Target: Proteinase inhibitor I78, from Actinomycetes: MTATSPPGPADEPERYVGLETGEAERQARSRGWRILRSVPPGAMVTMEFRPGRLNFEVEADRVKRAWQG
Starting antibody Fv, heavy chain then light chain, each numbered sequentially from its first residue: VH: QVQLVQSGGEVKKPGASVKVSCKASGYTFTNYSISWVRQAPGQGLEWMGWISPNTGFTNYEQKFQGRVTMTTDTSTGTAYMELRSLTSDDTAVYYCARRPRSSGYGPSSGAMDVWGQGTTVTVSS VL: DIQLTQSPDSLAVSLGERATINCKSSQSLFFSPFQRNALAWYQQKPGQPPKLLIYWASTRASGVPDRFSGSGSGTDFTLTISSLQAEDVAVYYCQQFHTKNFTFGGGTKVDIK

No measured binding data stand behind this page; the structures and the effects of every swap are computed predictions.

## Round 1: light-chain positions 31 and 32

This round paired two light-chain CDR-L1 swaps, F to R at position 31 and S to M at position 32. The double variant's affinity for the target was predicted to be far lower than that of the parent sequence, which was kept. F31 had packed on target E57, R65 and W67, while S32 only brushed G42, A43, M44 and E57. Neither new side chain could be placed reliably in the model. Arginine probably suited this spot poorly because it gave up an aromatic ring beside W67 and brought a second positive charge near R65. The round can't say how much M32 contributed.

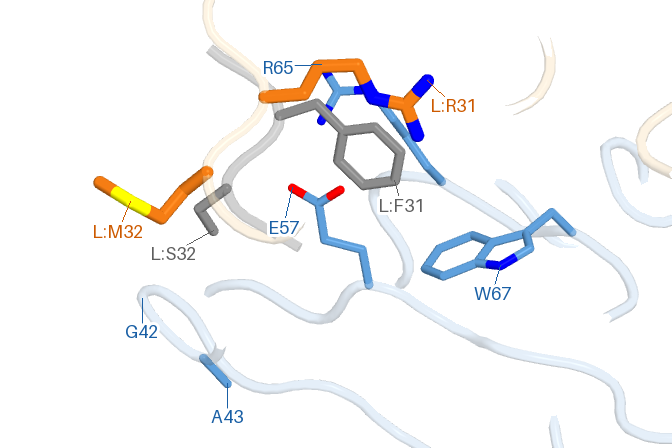
Light-chain F to R at position 31 and S to M at position 32, with the old side chains in gray, the new ones in orange and target residues G42, A43, E57, R65 and W67 in blue. Dashes in these pictures mark polar contacts in a single prediction; a bond that most other predictions lack is treated as absent in the text.

## Round 2: heavy-chain positions 99 and 106

Two heavy-chain CDR-H3 swaps were tried together: R to A at position 99 and G to A at position 106. With both in place, binding was expected to decrease greatly relative to the parent sequence, so neither was carried forward. R99 had formed a salt bridge with target E14, and G106 had shared a backbone-to-backbone hydrogen bond with target Q68. The model gave no dependable position for either alanine. Alanine has no charge to offer E14, which probably hurt, but the share owed to each swap is unknown.

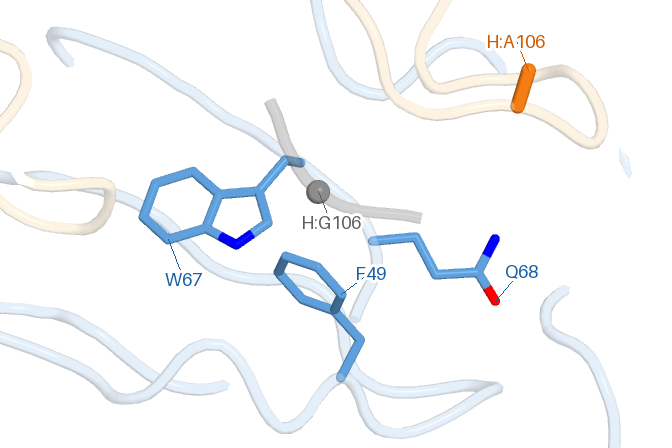
Heavy-chain G to A at position 106, laid onto the earlier design's pose, with target residues F49, W67 and Q68.

## Round 3: heavy-chain position 99 and light-chain position 97

Here heavy-chain R99 in CDR-H3 became H, and light-chain F97 in CDR-L3 became D. The target was predicted to find this version a looser partner than the parent sequence, which stayed in place. H99 made no lasting contact, so the salt bridge with target E14 was gone. The backbone hydrogen bond from position 97 to target R65 was lost too. Elsewhere, heavy-chain S52 lost its hydrogen bond to target E12, while light-chain S32 gained one to the backbone of G42. Histidine's weaker positive charge may explain part of the drop, though the two swaps were never separated.

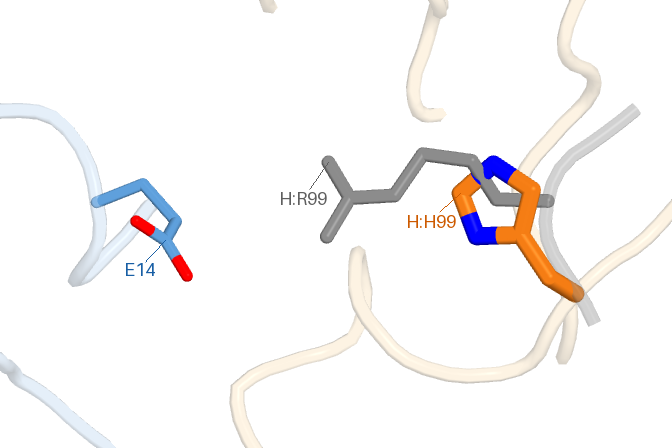
Heavy-chain R to H at position 99, with target residue E14.

## Round 4: heavy-chain position 50 and light-chain position 33

The swaps were W to G at heavy-chain position 50, in CDR-H2, and P to R at light-chain position 33, in CDR-L1. For the modelled complex, the pair was a strongly affinity-reducing change, and the parent sequence was retained. W50 had packed on target E12 and E14. P33 had packed on V39, E57 and W67 and shared a backbone-to-backbone hydrogen bond with V45. Neither replacement settled into a trustworthy position. Glycine has no side chain with which to cover E12 and E14, a likely part of the loss, but R33 may have cost just as much.

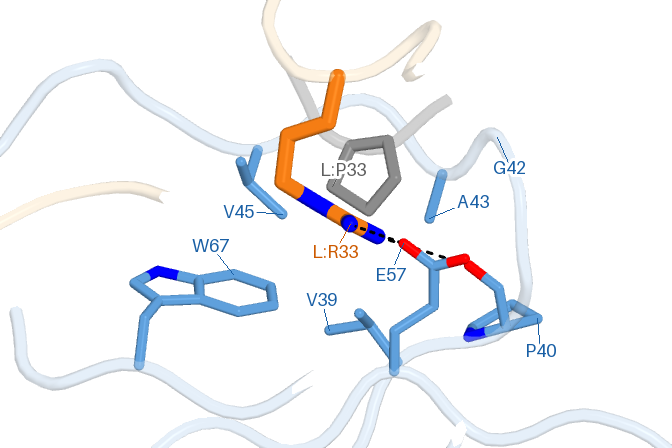
Light-chain P to R at position 33, with target residues V39, P40, G42, A43, V45, E57 and W67.

## Round 5: heavy-chain position 105 and light-chain position 97

Heavy-chain Y105, in CDR-H3, was changed to R, and light-chain F97, in CDR-L3, to I. Adding the two was predicted to make binding no different, and the parent sequence was left unchanged. Y105 had packed on target F49, P51, Q68 and G69; R105 kept only F49. Position 97 lost its backbone hydrogen bond to R65. Against that, heavy-chain R101 picked up a salt bridge with target E12 and a hydrogen bond to the backbone of D11, and S102 gained a backbone-to-backbone hydrogen bond with Q68. These gains may have offset the losses.

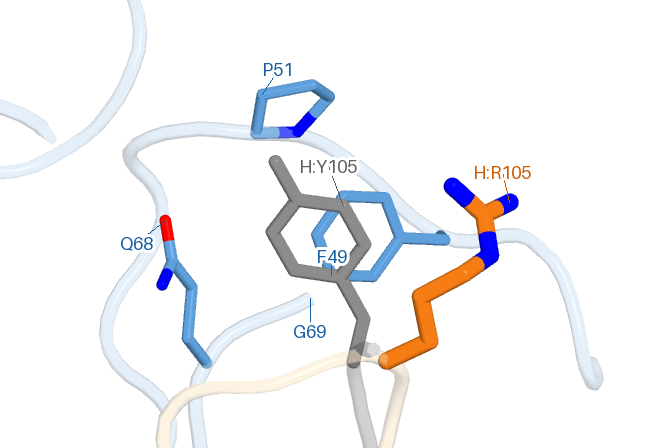
Heavy-chain Y to R at position 105, with target residues F49, P51, Q68 and G69.

## Round 6: heavy-chain position 57

A single swap, F to D at heavy-chain position 57 in CDR-H2, was tested. Its affinity for the target was estimated to be far lower than that of the parent sequence, and it was dropped. F57 had packed on target E12 and R15, whereas D57 had no reliable placement. The likely reason is that aspartate lost the broad aromatic surface and set a negative charge near the equally negative E12. R15 close by evidently did not make up for it in the prediction.

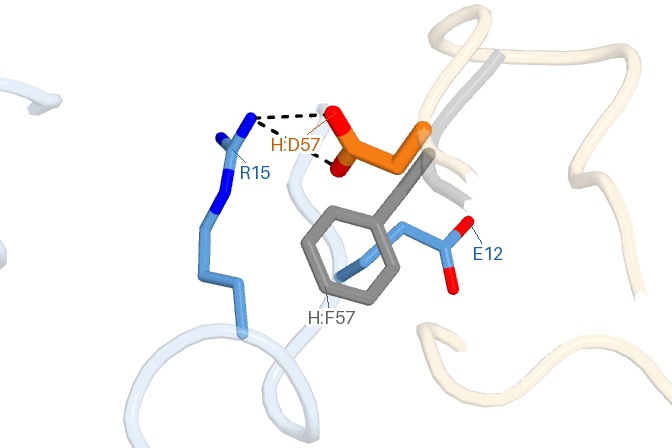
Heavy-chain F to D at position 57, with target residues E12 and R15.

## Round 7: light-chain positions 33 and 34

Two neighbors in light-chain CDR-L1 were changed, P to G at position 33 and F to L at position 34. Binding was expected to decrease relative to the parent sequence, which carried on. G33 made only glancing contact where P33 had packed. L34 touched R65 and W67, but F34's packing on V45, M47 and F49 was gone. New heavy-chain contacts, including a salt bridge from R101 to E12, did not rescue the prediction. Both new side chains were smaller, so lost hydrophobic surface is a reasonable guess at the cause, without showing which swap mattered more.

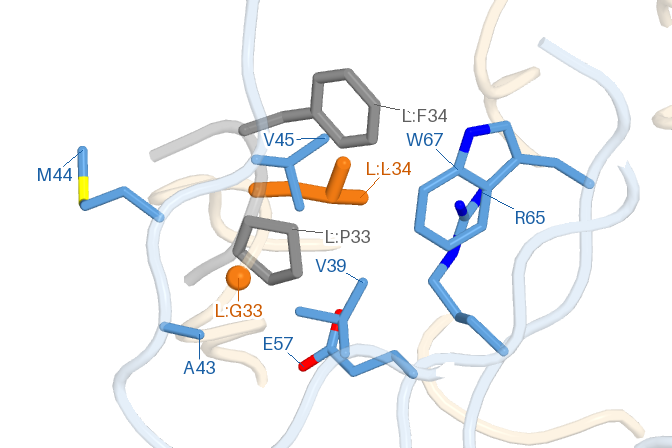
Light-chain P to G at position 33 and F to L at position 34, with target residues V39, A43, M44, V45, E57, R65 and W67.

## Round 8: heavy-chain positions 105 and 108

This variant carried Y to D at position 105 and S to P at position 108, both in heavy-chain CDR-H3. The target was predicted to find it a looser partner, so the parent sequence stood. Y105 had packed on F49, P51, Q68 and G69, while S108 had made no steady contact. The model was unsure where either new residue sat. Aspartate offers little to the hydrophobic F49 and P51, which may have counted against it, but P108 could also have played a part.

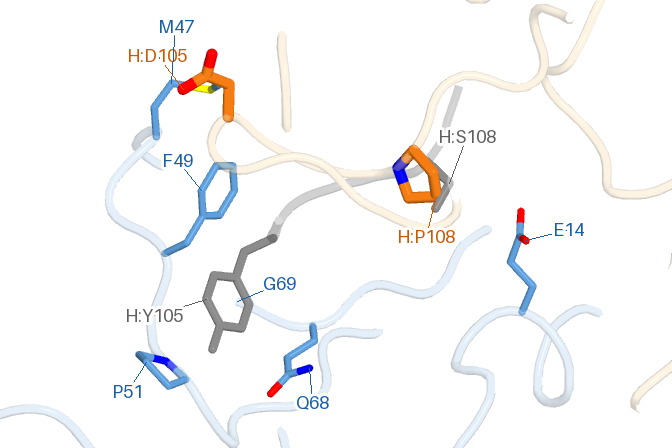
Heavy-chain Y to D at position 105 and S to P at position 108, laid onto the earlier design's pose, with target residues E14, M47, F49, P51, Q68 and G69.

## Round 9: heavy-chain positions 55 and 99

T to N at position 55, in heavy-chain CDR-H2, was joined by R to G at position 99, in CDR-H3. In the modelled complex this was a strongly affinity-reducing change, and neither swap was kept. T55 had packed on target D11 and E12, and R99 had held its salt bridge with E14. Neither new residue was placed with confidence. Glycine cannot pair with E14's charge, a probable contributor, but N55's effect remains tangled up with it.

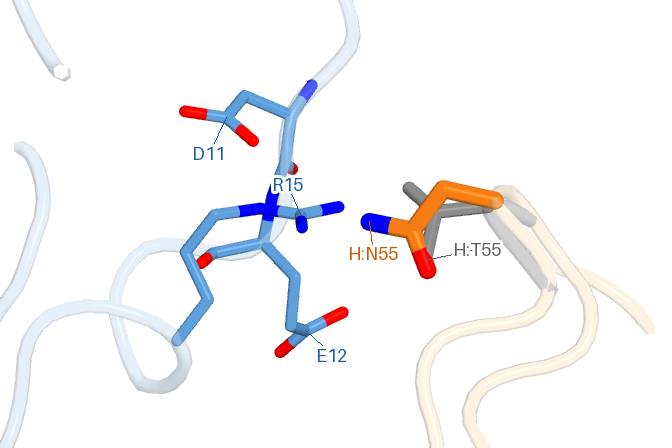
Heavy-chain T to N at position 55, laid onto the earlier design's pose, with target residues D11, E12 and R15.

## Round 10: heavy-chain position 55

Heavy-chain T55 in CDR-H2 was changed again, this time alone and to Q. Adding it was predicted to make binding weaker, and T55 was retained. The threonine had packed on target D11 and E12; the glutamine had no dependable position. Its longer, more polar side chain may simply have fitted less well in a spot that held a small one.

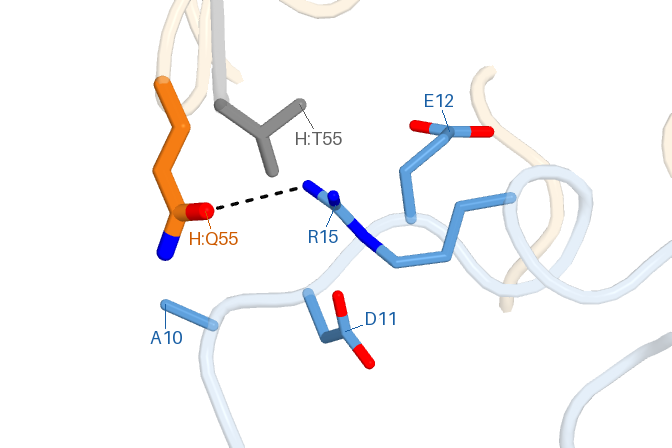
Heavy-chain T to Q at position 55, with target residues A10, D11, E12 and R15.

## Round 11: heavy-chain position 54 and light-chain position 36

The swaps were N to M at heavy-chain position 54, in CDR-H2, and R to M at light-chain position 36, in CDR-L1. The affinity of the pair for the target was estimated to be higher than that of the parent sequence, so both were carried forward. Neither original residue had touched the target steadily. M54 just grazed D11, and M36 made no steady contact. Two contacts even disappeared: heavy-chain P107's packing on W67 and the backbone hydrogen bond from light-chain H98 to R65. The contacts do not explain the gain, nor which swap brought it.

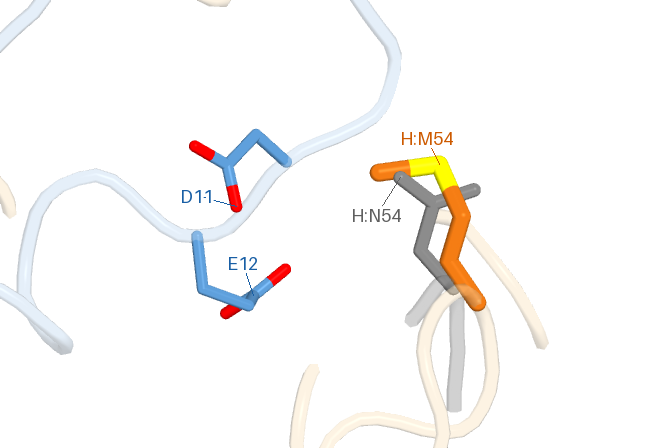
Heavy-chain N to M at position 54, with target residues D11 and E12.

## Round 12: heavy-chain positions 32 and 99

On the new parent sequence, heavy-chain Y32 in CDR-H1 became F and R99 in CDR-H3 became M. Binding was expected to decrease greatly, and both swaps were set aside. Y32 had made no steady contact with the target, but R99 had formed the salt bridge with E14. Neither replacement was modelled reliably. Methionine is long but uncharged, so the missing charge opposite E14 is the likelier problem, though F32 was not tested separately.

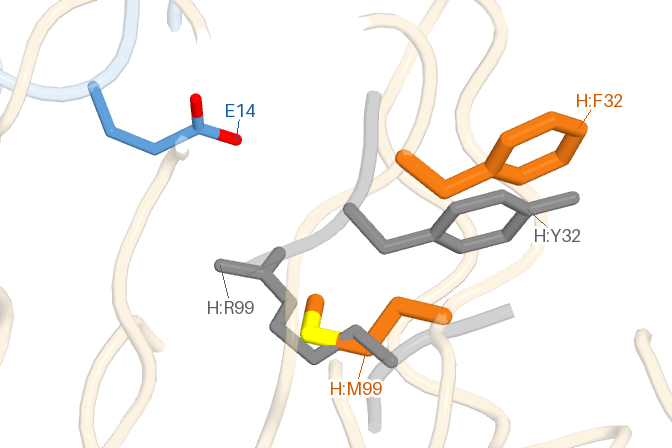
Heavy-chain Y to F at position 32 and R to M at position 99, with target residue E14.

## Round 13: heavy-chain position 55

Heavy-chain T55 in CDR-H2 was swapped for S, with nothing else changed. The target was predicted to find this version a looser partner, and the parent sequence held its place. T55's packing on D11 and E12 gave way to light touches on E12 and R15. A regained backbone hydrogen bond from light-chain H98 to R65 did not compensate. Serine keeps the hydroxyl but lacks threonine's methyl group, which suggests that this small patch of packing mattered.

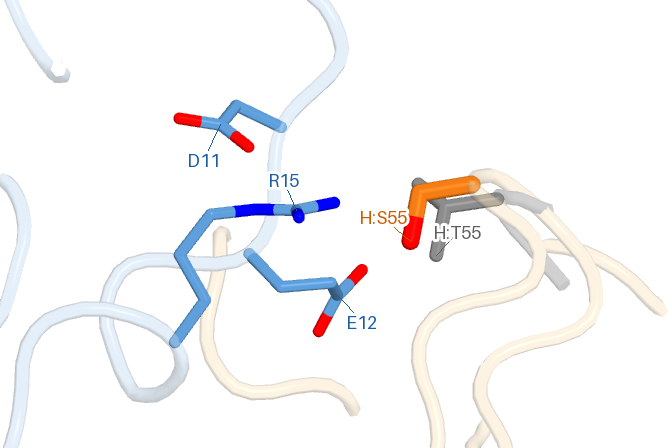
Heavy-chain T to S at position 55, with target residues D11, E12 and R15.

## Round 14: light-chain position 38

One swap was made, A to D at light-chain position 38 in CDR-L1. For the modelled complex it was a strongly affinity-enhancing change, and it joined the parent sequence. A38 had made no steady contact, whereas D38 formed a salt bridge with target R65. Heavy-chain P107 again packed on W67, and light-chain H98 gained a hydrogen bond to K64. The opposite charges of D38 and R65 offer a simple likely reason.

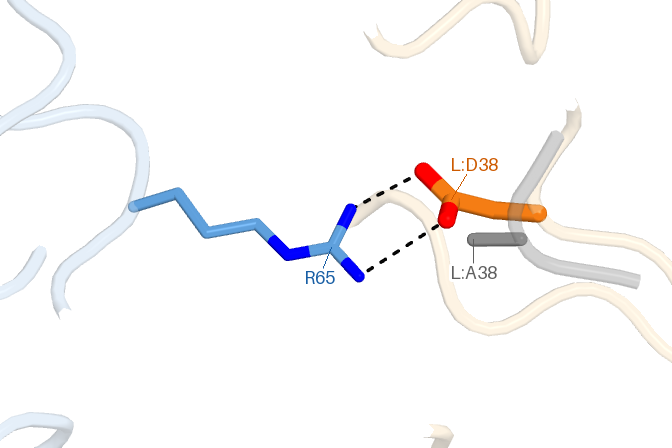
Light-chain A to D at position 38, with target residue R65.

## Round 15: light-chain position 34

Light-chain F34 in CDR-L1 was changed to N, on its own. Adding it was predicted to make binding much weaker, so F34 stayed. The phenylalanine had packed on target V45, M47, F49 and W67, and the asparagine kept no steady contact with any of them. A small polar side chain was probably a poor substitute for an aromatic ring among these hydrophobic residues.

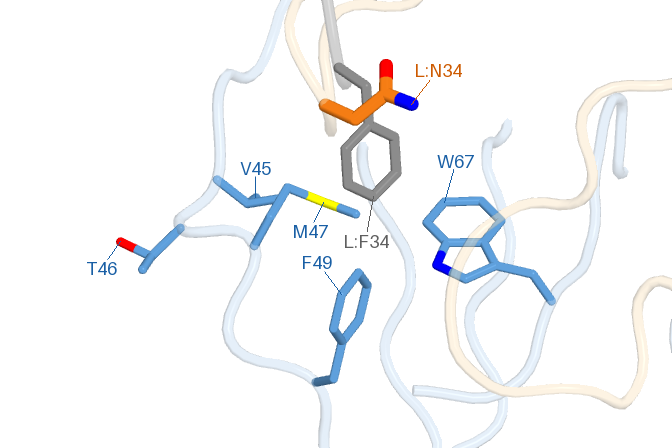
Light-chain F to N at position 34, with target residues V45, T46, M47, F49 and W67.

## Best design and what the target wants

The best design overall was the parent sequence left by round 14, with heavy-chain M54 and light-chain M36 and D38. It was predicted to bind far better than the starting antibody: VH: QVQLVQSGGEVKKPGASVKVSCKASGYTFTNYSISWVRQAPGQGLEWMGWISPMTGFTNYEQKFQGRVTMTTDTSTGTAYMELRSLTSDDTAVYYCARRPRSSGYGPSSGAMDVWGQGTTVTVSS VL: DIQLTQSPDSLAVSLGERATINCKSSQSLFFSPFQMNDLAWYQQKPGQPPKLLIYWASTRASGVPDRFSGSGSGTDFTLTISSLQAEDVAVYYCQQFHTKNFTFGGGTKVDIK

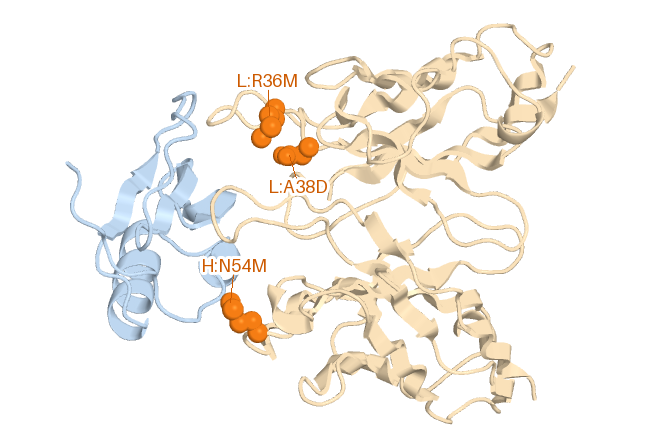
The whole final complex, with the target in pale blue, the binder in pale orange and the side chains that differ from the start as orange spheres.

The predictions favor a binder that matches two kinds of surface on this target. Around the acidic residues D11, E12 and E14, they favor heavy-chain F57 for its aromatic packing and T55 for its small, methyl-bearing side chain; Q and S at 55 each looked weaker alone. R99 opposite E14 also looks worth keeping, since A, H, G and M all accompanied losses, but always alongside another swap. W50 carries the same caution.

Around V45, M47, F49 and W67, the predictions favor a large aromatic at light-chain position 34, with N clearly unfavorable. Light-chain F31 and P33 probably help as well, though their swaps were never isolated. Near R65, a negative charge at light-chain position 38 is the best-supported gain. Heavy-chain Y105 seems more forgiving: R was tolerated alongside another swap, while D came with a loss. The paired methionines at heavy-chain 54 and light-chain 36 are worth keeping together, for reasons the contacts leave open. The main things to avoid are negative charge beside E12 and small or polar replacements where an aromatic side chain packs.